Biochemist: The target is the regulatory protein TetR from Frankiaceae: MATLTARRDDARRNRETILRVADGAFADGSDAVPLDEIARRAGLGRATVYRHFPDRHALAVAVAAQNLEALREVVRADGDDRCPFRDILGMVFSTQASMRPLVALMLELPVREQLQYTEALIEALTPPFRQAQADGELRPDAEPADLALVMAMINTAVDAVPVGLDHGAALRRIVTTILDGLFGPSTPVDDQDRADGPEEPAAAGSRCRTRRFV

The starting minibinder is: QSVVEQVRDLLKNSGSGSLPFFDIAKVQYKYFKENVNDDDNIEEIEKTLKDVKSALVDYAVDNDDDPDKADKAFLLYAIIYKMYEYEIKRRKQ

This is the structural model for those sequences.
């Protein structure tokens, strides 16, 4: 009994370590990171990593599921921790635009599995979407299902940006343009401006800006 | 009203505002989803894509004093065309 419990605890900690390392690698890289490199960064044996995640697609699915649960926590936040819905969508779209190795692996899944993830994401976003419409912040003629179109547009844009352009700037421009179409234009600000804005030491906005909504 | 007429109306009605990315993409994507599974529609869809490209090129030319508007129009068409390619590929599987 105690030996079995200790092995289950070790397996759980190893899984959590692998997922944390993978999430960081997907956030950093323009290229997919091999499972052997994930193992090296996690300080784990190759066999241990392959036991948990037989291939990079299984790993990508698990990271995406972790990110979806983080999104659900942000959506449920209230009071001082509440995040405006424009900011939630901004982080979702920006994460989709920036975590390209993760998105590329997810797009290689069977279409049915891609749809299941998209439907779960839309379901999580639907209550705050409807609240934002009721508050007059989000255009009343948009539907939560339109978010699937937006995510498809962002994923498509990665393949469409010509070689030689700054991909980050182009994708950021696309995200901003889409948000302006849904919520109306934001006041223009300096791109380095987060430190200069009229923020308070109680940085509630810091929580809203998680980069892992995919 | 045809898809290209809807796109031209959206572009015309944007006035001095931003290119209506979301609205144009929504019209186009709905059209692809509704029509791409019928082989008899493919020639018409591809003609529509050429007409939408022409509409976005006309917009870019009309706004050549604002490189951001022209860049966004070219990006929007590239996205629309890639969305079509994905729908065609999905259909064949």
């Amino acid at each position: 009994m105690a030996t079995l419990t200790a092995r289950r605890d070790d397996a759980r900690r190893n899984r959590e370590t692998i997922l944390r390392v993978a999430d960081g690698a997907f956030a950093d890289g323009s290229d997919a990171v091999p499972l052997d490199e994930i193992a090296r960064r996690a300080g784990l044996g190759r066999a241990t990593v392959y036991r948990h995640f037989p291939d990079r697609h299984a790993l990508a699915v698990a990271v995406a599921a972790q990110n979806l649960e983080a999104l659900r926590e942000v959506v449920r936040a209230d009071g001082d921790d509440r995040c405006p819905f424009r900011d939630i969508l901004g982080m979702v779209f920006s994460t989709q635009a920036s975590m390209r190795p993760l998105v590329a692996l997810m797009l290689e899944l069977p279409v049915r599995e891609q749809l299941q993830y998209t439907e779960a994401l839309i379901e999580a976003l639907t209550p705050p979407f409807r609240q934002a419409q009721a508050d007059g912040e989000l255009r009343p003629d948009a539907e939560p299902a339109d978010l699937a179109l937006v995510m498809a547009m962002i994923n498509t844009a990665v393949d469409a940006v010509p070689v030689g352009l700054d991909h980050g700037a182009a994708l950021r421009r696309i995200v901003t343009t889409i948000l302006d179409g849904l919520f109306g234009p934001s006041t223009p600000v300096d791109d380095q401006d987060r430190a200069d804005g009229p923020e308070e030491p109680a940085a509630a906005g810091s929580r809203c800006r998680t980069r892992r909504f995919v | 009203q045809s898809v290209v007429e809807q796109v031209r109306d959206l572009l015309k009605n944007s006035g001095s505002g931003s290119l209506p990315f979301f609205d144009i993409a929504k019209v186009q994507y709905k059209y692809f989803k509704e029509n791409v599974n019928d082989d008899d529609n493919i020639e018409e869809i591809e003609k529509t894509l050429k007409d939408v490209k022409s509409a976005l090129v006309d917009y870019a030319v009309d706004n050549d004093d604002d490189p951001d508007k022209a860049d966004k129009a070219f990006l929007l068409y590239a996205i629309i065309y890639k969305m079509y390619e994905y729908e065609i590929k999905r259909r064949k599987q």

Structural biologist: Every structure and outcome here is a model's prediction, with no laboratory measurement behind it.

Biochemist: Round one changes the binder's Leu19 to Lys, Ile79 to Met and Tyr86 to Glu. Loop residue Leu19 grazes the target's Thr177. On helix 4, Ile79 packs against target Met153, Thr156 and Ala157, and Tyr86 against Thr156. What happens?

Structural biologist: The combination is computed to be strongly unfavorable, with no reliable placement of the binder. New charges beside a largely nonpolar surface may be costly, but no single mutation can be blamed.

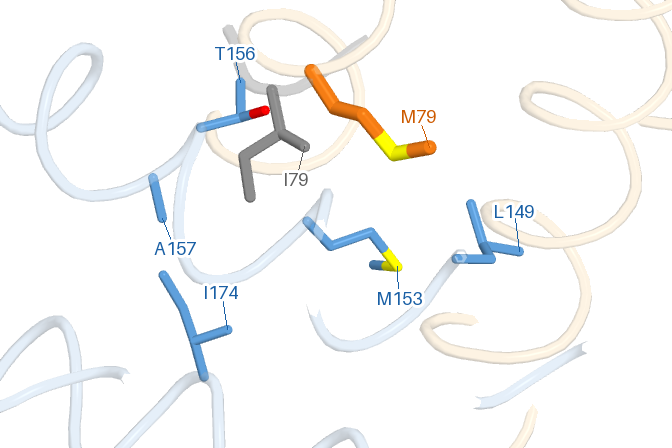
Ile79 to Met, overlaid on the earlier pose near target Met153, Thr156 and Ala157, with the old side chain gray, the new orange and target residues blue. In every panel, a dashed line is a polar contact in that particular model; the text goes by what most predictions agree on, which may be fewer bonds.

Biochemist: Next come Phe21 to Met on helix 2 and Ala78 to Lys on helix 4. Phe21 rests on target Ile174 and Thr177, Ala78 on Ala160.

Structural biologist: They are computed to be neutral and are not kept. Met21 retains Thr177, Lys78 brushes Thr156 and Ala160, and binder Leu75 gains target Ala157, perhaps offsetting the lost packing.

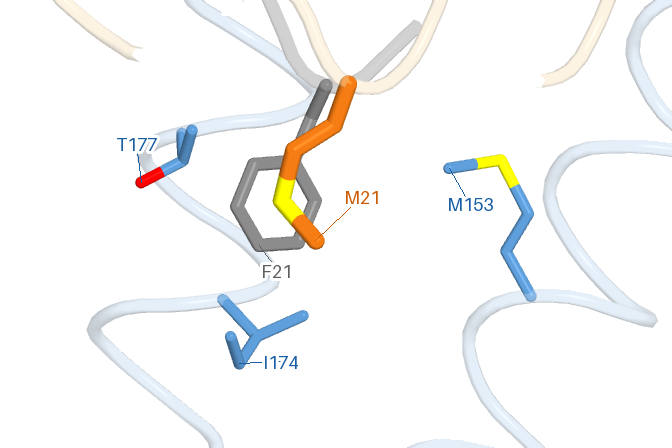
Phe21 to Met beside target Met153, Ile174 and Thr177.

Biochemist: What about Met83 to Leu, on helix 4? The methionine only skims target Leu149, Met153 and Thr156.

Structural biologist: This is computed to be favorable and becomes the incumbent. Leu83 settles against Ala152 and Met153. Its branched, less flexible side chain probably fits this nonpolar patch more snugly.

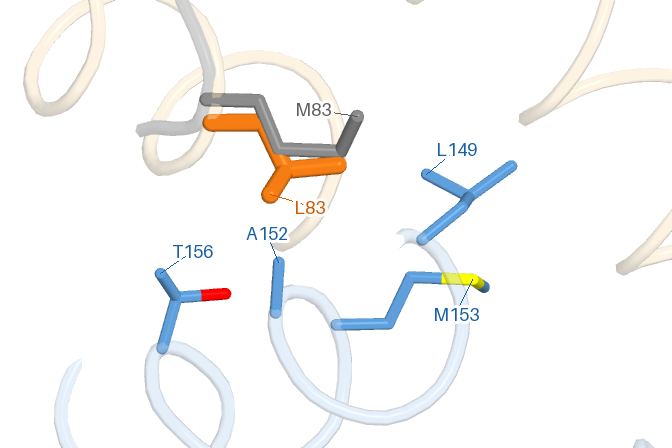
Met83 to Leu among target Leu149, Ala152, Met153 and Thr156.

Biochemist: Round four pairs Lys72 to Tyr with Leu83 to Tyr. Lys72, also on helix 4, lies against target Arg173 and hydrogen-bonds to Thr177, while Leu83 contacts Ala152 and Met153.

Structural biologist: The pair is computed to be unfavorable. Tyr72 keeps only Arg173, Tyr83 only Ala152, and contacts shift along the helix. The rings may be too bulky to preserve its fit.

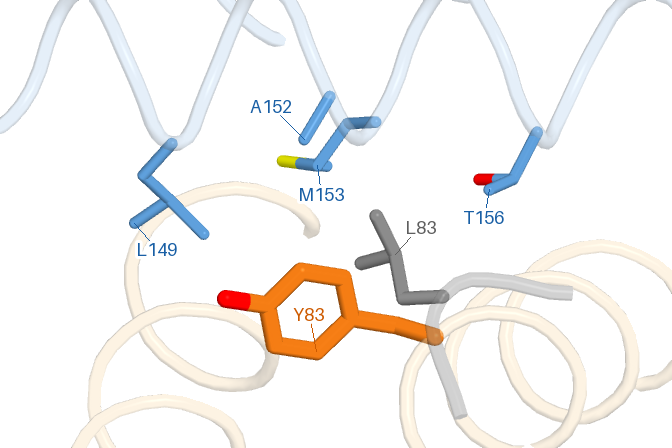
Leu83 to Tyr near target Ala152 and Met153.

Biochemist: And Tyr86 to Pro? In the incumbent, that tyrosine hydrogen-bonds to the target's Gln114.

Structural biologist: Proline is computed to be highly unfavorable, leaving no dependable pose. It cannot donate a backbone hydrogen bond, so it likely distorts helix 4.

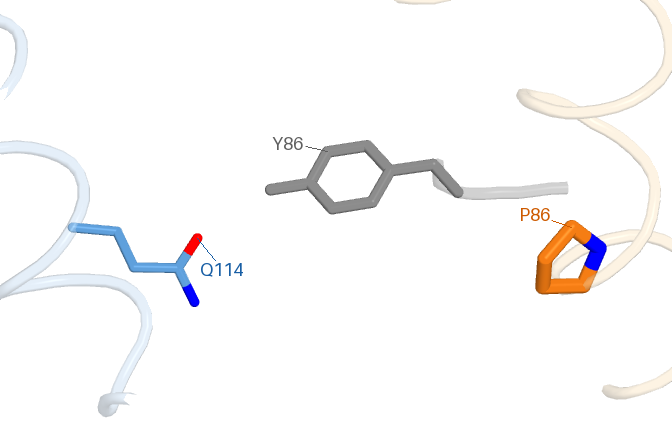
Tyr86 to Pro, overlaid on the earlier pose beside target Gln114.

Biochemist: On helix 2, we have Asp23 to Glu, Lys26 to Glu and Tyr29 to Phe. Asp23 forms a salt bridge with target Arg139, and Lys26 with Asp146. Both Lys26 and Tyr29 lean on Leu149.

Structural biologist: Together they are computed to be severely unfavorable, and the binder's position becomes uncertain. I suspect Glu26, which would put a negative charge against Asp146, though it is not isolated.

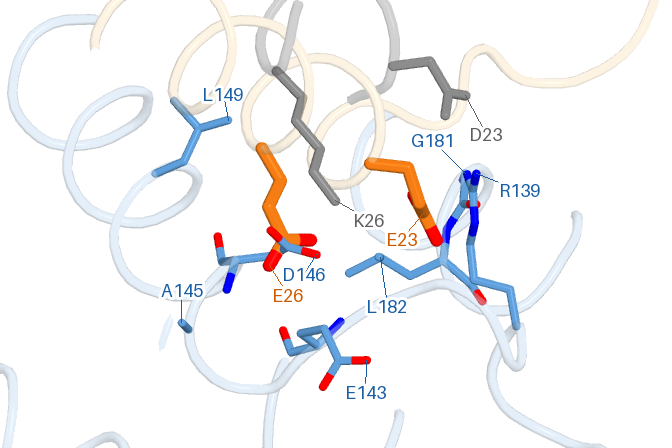
Lys26 to Glu and Asp23 to Glu, overlaid on the earlier pose near target Arg139, Asp146 and Leu149.

Biochemist: Round seven takes Lys26 to His and Tyr29 to Met, starting from those same contacts with target Asp146 and Leu149.

Structural biologist: By a wide margin, that is computed to be unfavorable. Both new residues reach Leu149, but the salt bridge disappears, and binder Lys72 and Ile79 also lose contacts. Histidine, shorter and mostly uncharged, is probably a poor partner for Asp146.

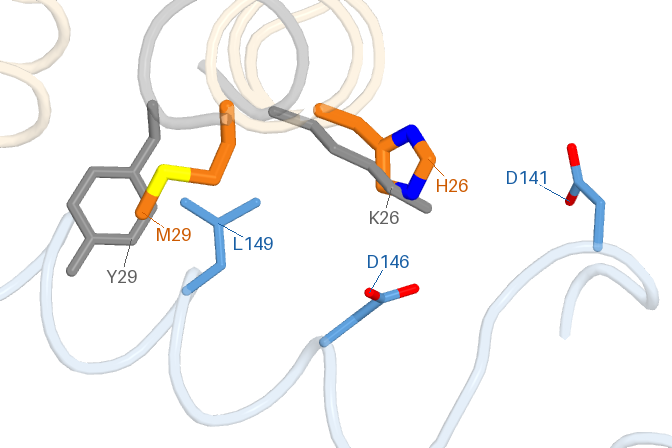
Lys26 to His and Tyr29 to Met near target Asp141, Asp146 and Leu149.

Biochemist: Then Leu19 to Ile, Phe22 to Val and Leu83 to Val? Leu19 grazes target Thr177, and Leu83 sits on Ala152 and Met153. Phe22, on helix 2, nestles among Arg139, Asp146, Val150 and Leu182.

Structural biologist: The set is computed to be very unfavorable, with no convincing pose. Valine could leave gaps at both 22 and 83, and it suits helices less well.

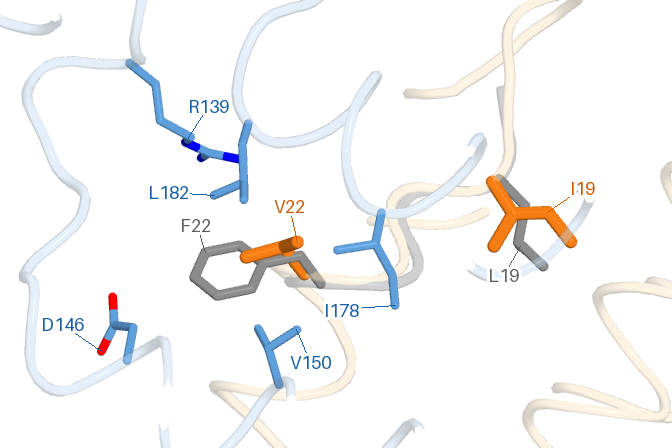
Phe22 to Val and Leu19 to Ile, with target Arg139, Asp146, Val150 and Leu182.

Biochemist: Round nine is Lys82 to Gly, on helix 4, where the lysine lies across target Asp159 and Ala160.

Structural biologist: It is computed to be neutral, so the incumbent stays. Gly82 just brushes Thr156. Binder Leu75 and Leu83 gain target Ile174 and Leu149, while binder Lys72 and Ala78 lose contacts and Asp23 nears the target's like-charged Asp141. These changes may cancel.

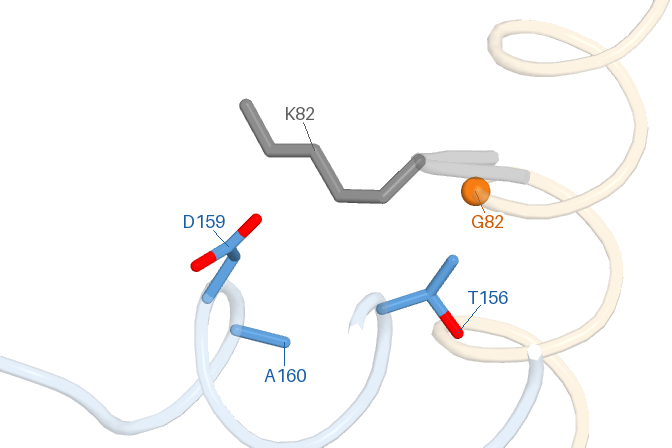
Lys82 to Gly near target Thr156, Asp159 and Ala160.

Biochemist: How does Asp51 to Thr fare? It sits on helix 3, without lasting target contact.

Structural biologist: This too is computed to be neutral and is dropped. Thr51 likewise stays clear of the target, which probably explains it, although binder Lys82 slips off target Ala160.

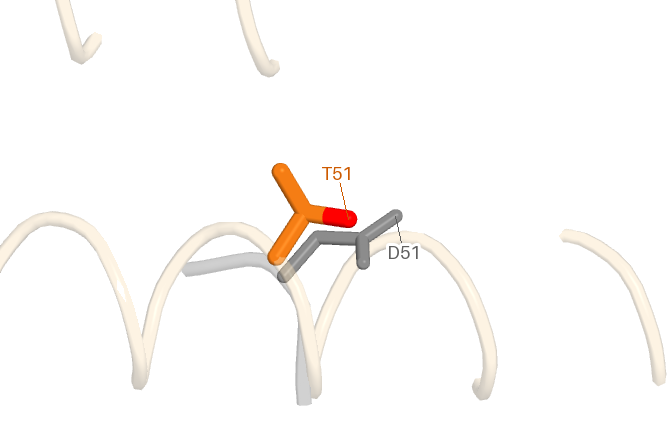
Asp51 to Thr, with no target residue close enough to draw.

Biochemist: Now take Phe21 to Ile, Ala25 to Leu and Lys82 to Arg. Phe21 currently touches target Met153 and Thr177, Ala25 on helix 2 touches Met153, and Lys82 meets Asp159 and Ala160.

Structural biologist: These are computed to be sharply unfavorable, and no trustworthy pose emerges. Leucine may crowd the space alanine occupies, but either other mutation could contribute.

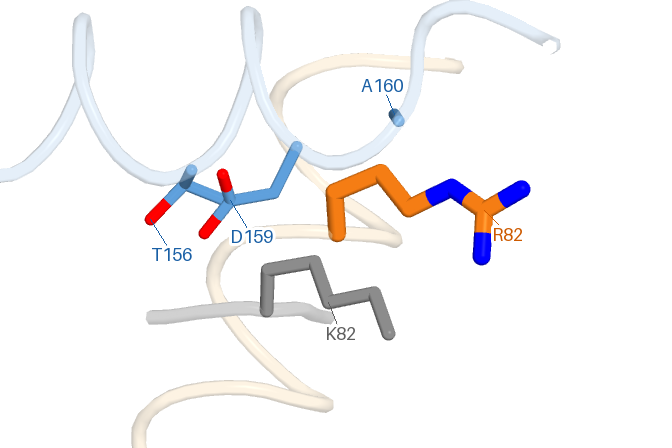
Lys82 to Arg beside target Thr156, Asp159 and Ala160.

Biochemist: Round twelve combines Gln28 to Met, Lys82 to Gly and Glu87 to Gln. Lys82 contacts target Asp159 and Ala160. Neither Gln28 on helix 2 nor Glu87 on helix 4 has a steady partner on the target.

Structural biologist: The trio is computed to be favorable, and all three enter the incumbent. Met28 and Gln87 remain out of contact, and the interface shifts as it does with Gly82 alone. That mutation is neutral by itself, so the others presumably contribute, but the contacts don't show how.

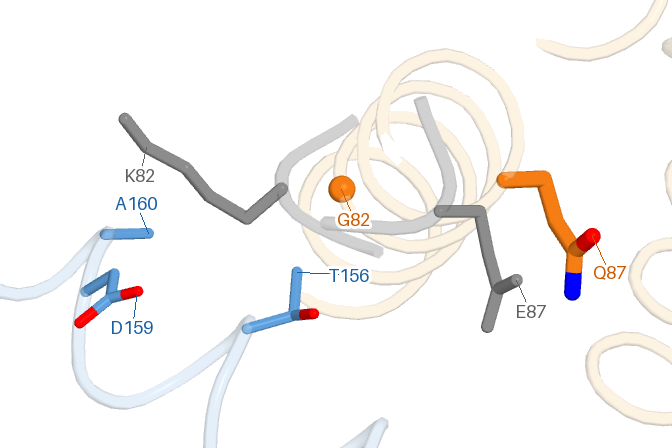
Lys82 to Gly and Glu87 to Gln, with target Thr156, Asp159 and Ala160.

Biochemist: What of Ala25 to Trp, where the alanine rests on target Met153?

Structural biologist: Tryptophan is computed to be deeply unfavorable, with no credible docking. Helix 2 probably lies too close to the target to admit its double ring.

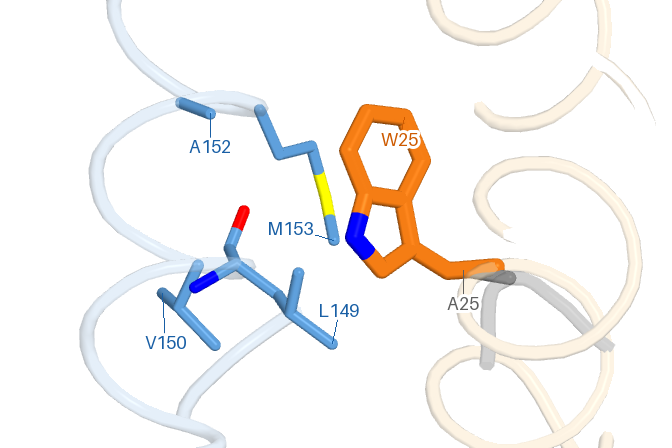
Ala25 to Trp among target Leu149, Val150, Ala152 and Met153.

Biochemist: And Ala25 to Tyr, from the same contact with Met153?

Structural biologist: That is computed to be strongly unfavorable as well. Tyr25 touches Met153 and hydrogen-bonds to Asp146, and binder Tyr86 gains packing. However, binder Phe22 loses target Val150, while Lys26 and Leu83 lose Leu149. The ring seems to make its contacts by displacing its neighbors.

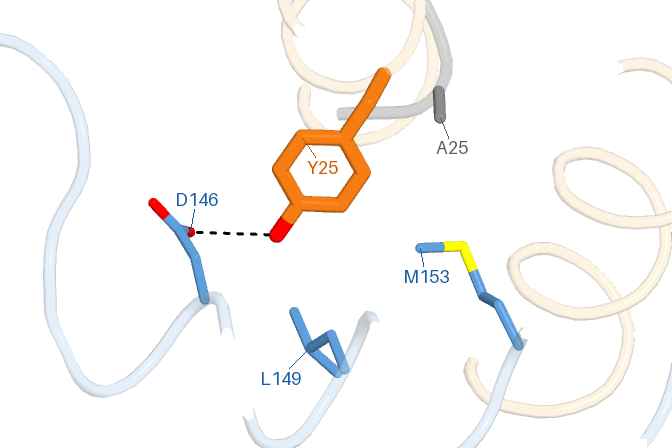
Ala25 to Tyr beside target Asp146, Leu149 and Met153.

Biochemist: Round fifteen brings Lys69 to Leu and Tyr86 to Gln. Both are on helix 4, and neither has a persistent target contact in the incumbent.

Structural biologist: The pair is computed to be favorable and is kept. Leu69 stays off the target, and Gln86 grazes Ala152. Binder Leu75 gains target Ala157, while Lys72 loses Thr177 and Leu83 loses Met153. Both new residues suit helices, which might help, but the contacts offer no clear explanation.

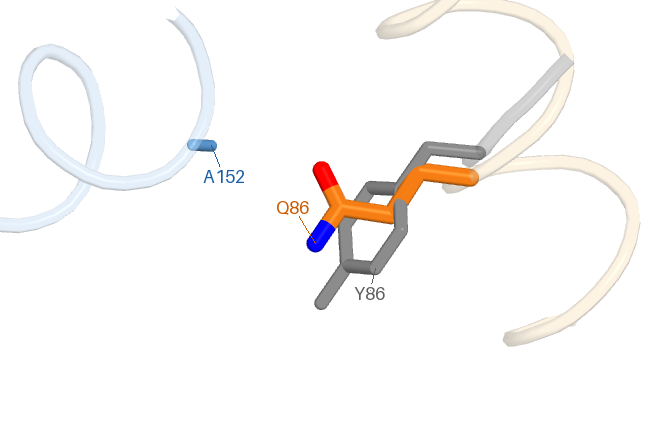
Tyr86 to Gln near target Ala152.

Biochemist: Which design is best overall?

Structural biologist: This incumbent, carrying Met28, Leu69, Gly82, Leu83, Gln86 and Gln87, is computed to be far more favorable than the start, with a confidently predicted interface: QSVVEQVRDLLKNSGSGSLPFFDIAKVMYKYFKENVNDDDNIEEIEKTLKDVKSALVDYAVDNDDDPDLADKAFLLYAIIYGLYEQQIKRRKQ

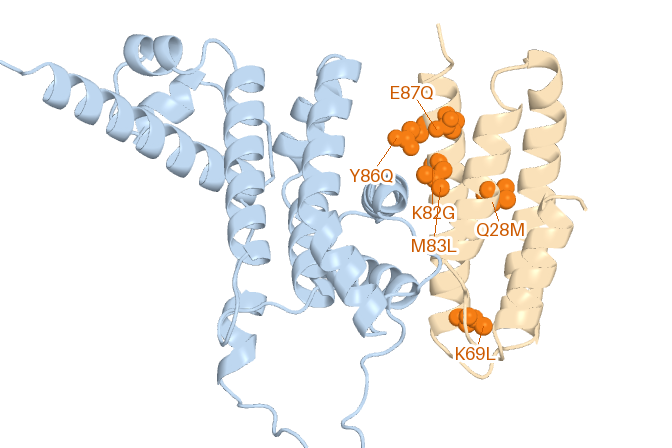
The final complex, with the target pale blue, the binder pale orange and side chains that differ from the start as orange spheres.

Biochemist: So what does this target want from a binder?

Structural biologist: The predictions favor two helices covering a nonpolar patch, with salt bridges at its edge. On binder helix 2, they favor a large hydrophobic residue at 22 against target Val150 and Leu182, and a small one at 25 against Met153. Phe21 covers target Thr177, and Tyr29 covers Leu149. An acid at 23 pairs with target Arg139, and a lysine at 26 with Asp146.

On helix 4, they favor medium aliphatic side chains: Leu75 against target Ala157 and Ile174, Ile79 against Met153 and Ala157, and Leu83 against Leu149 and Ala152. Position 82 can do without a side chain.

Single mutations argue against large rings at 25 and proline at 86. Combined mutations suggest, less firmly, avoiding the loss of positive charge at 26, a smaller residue at 22, and valine or tyrosine at 83.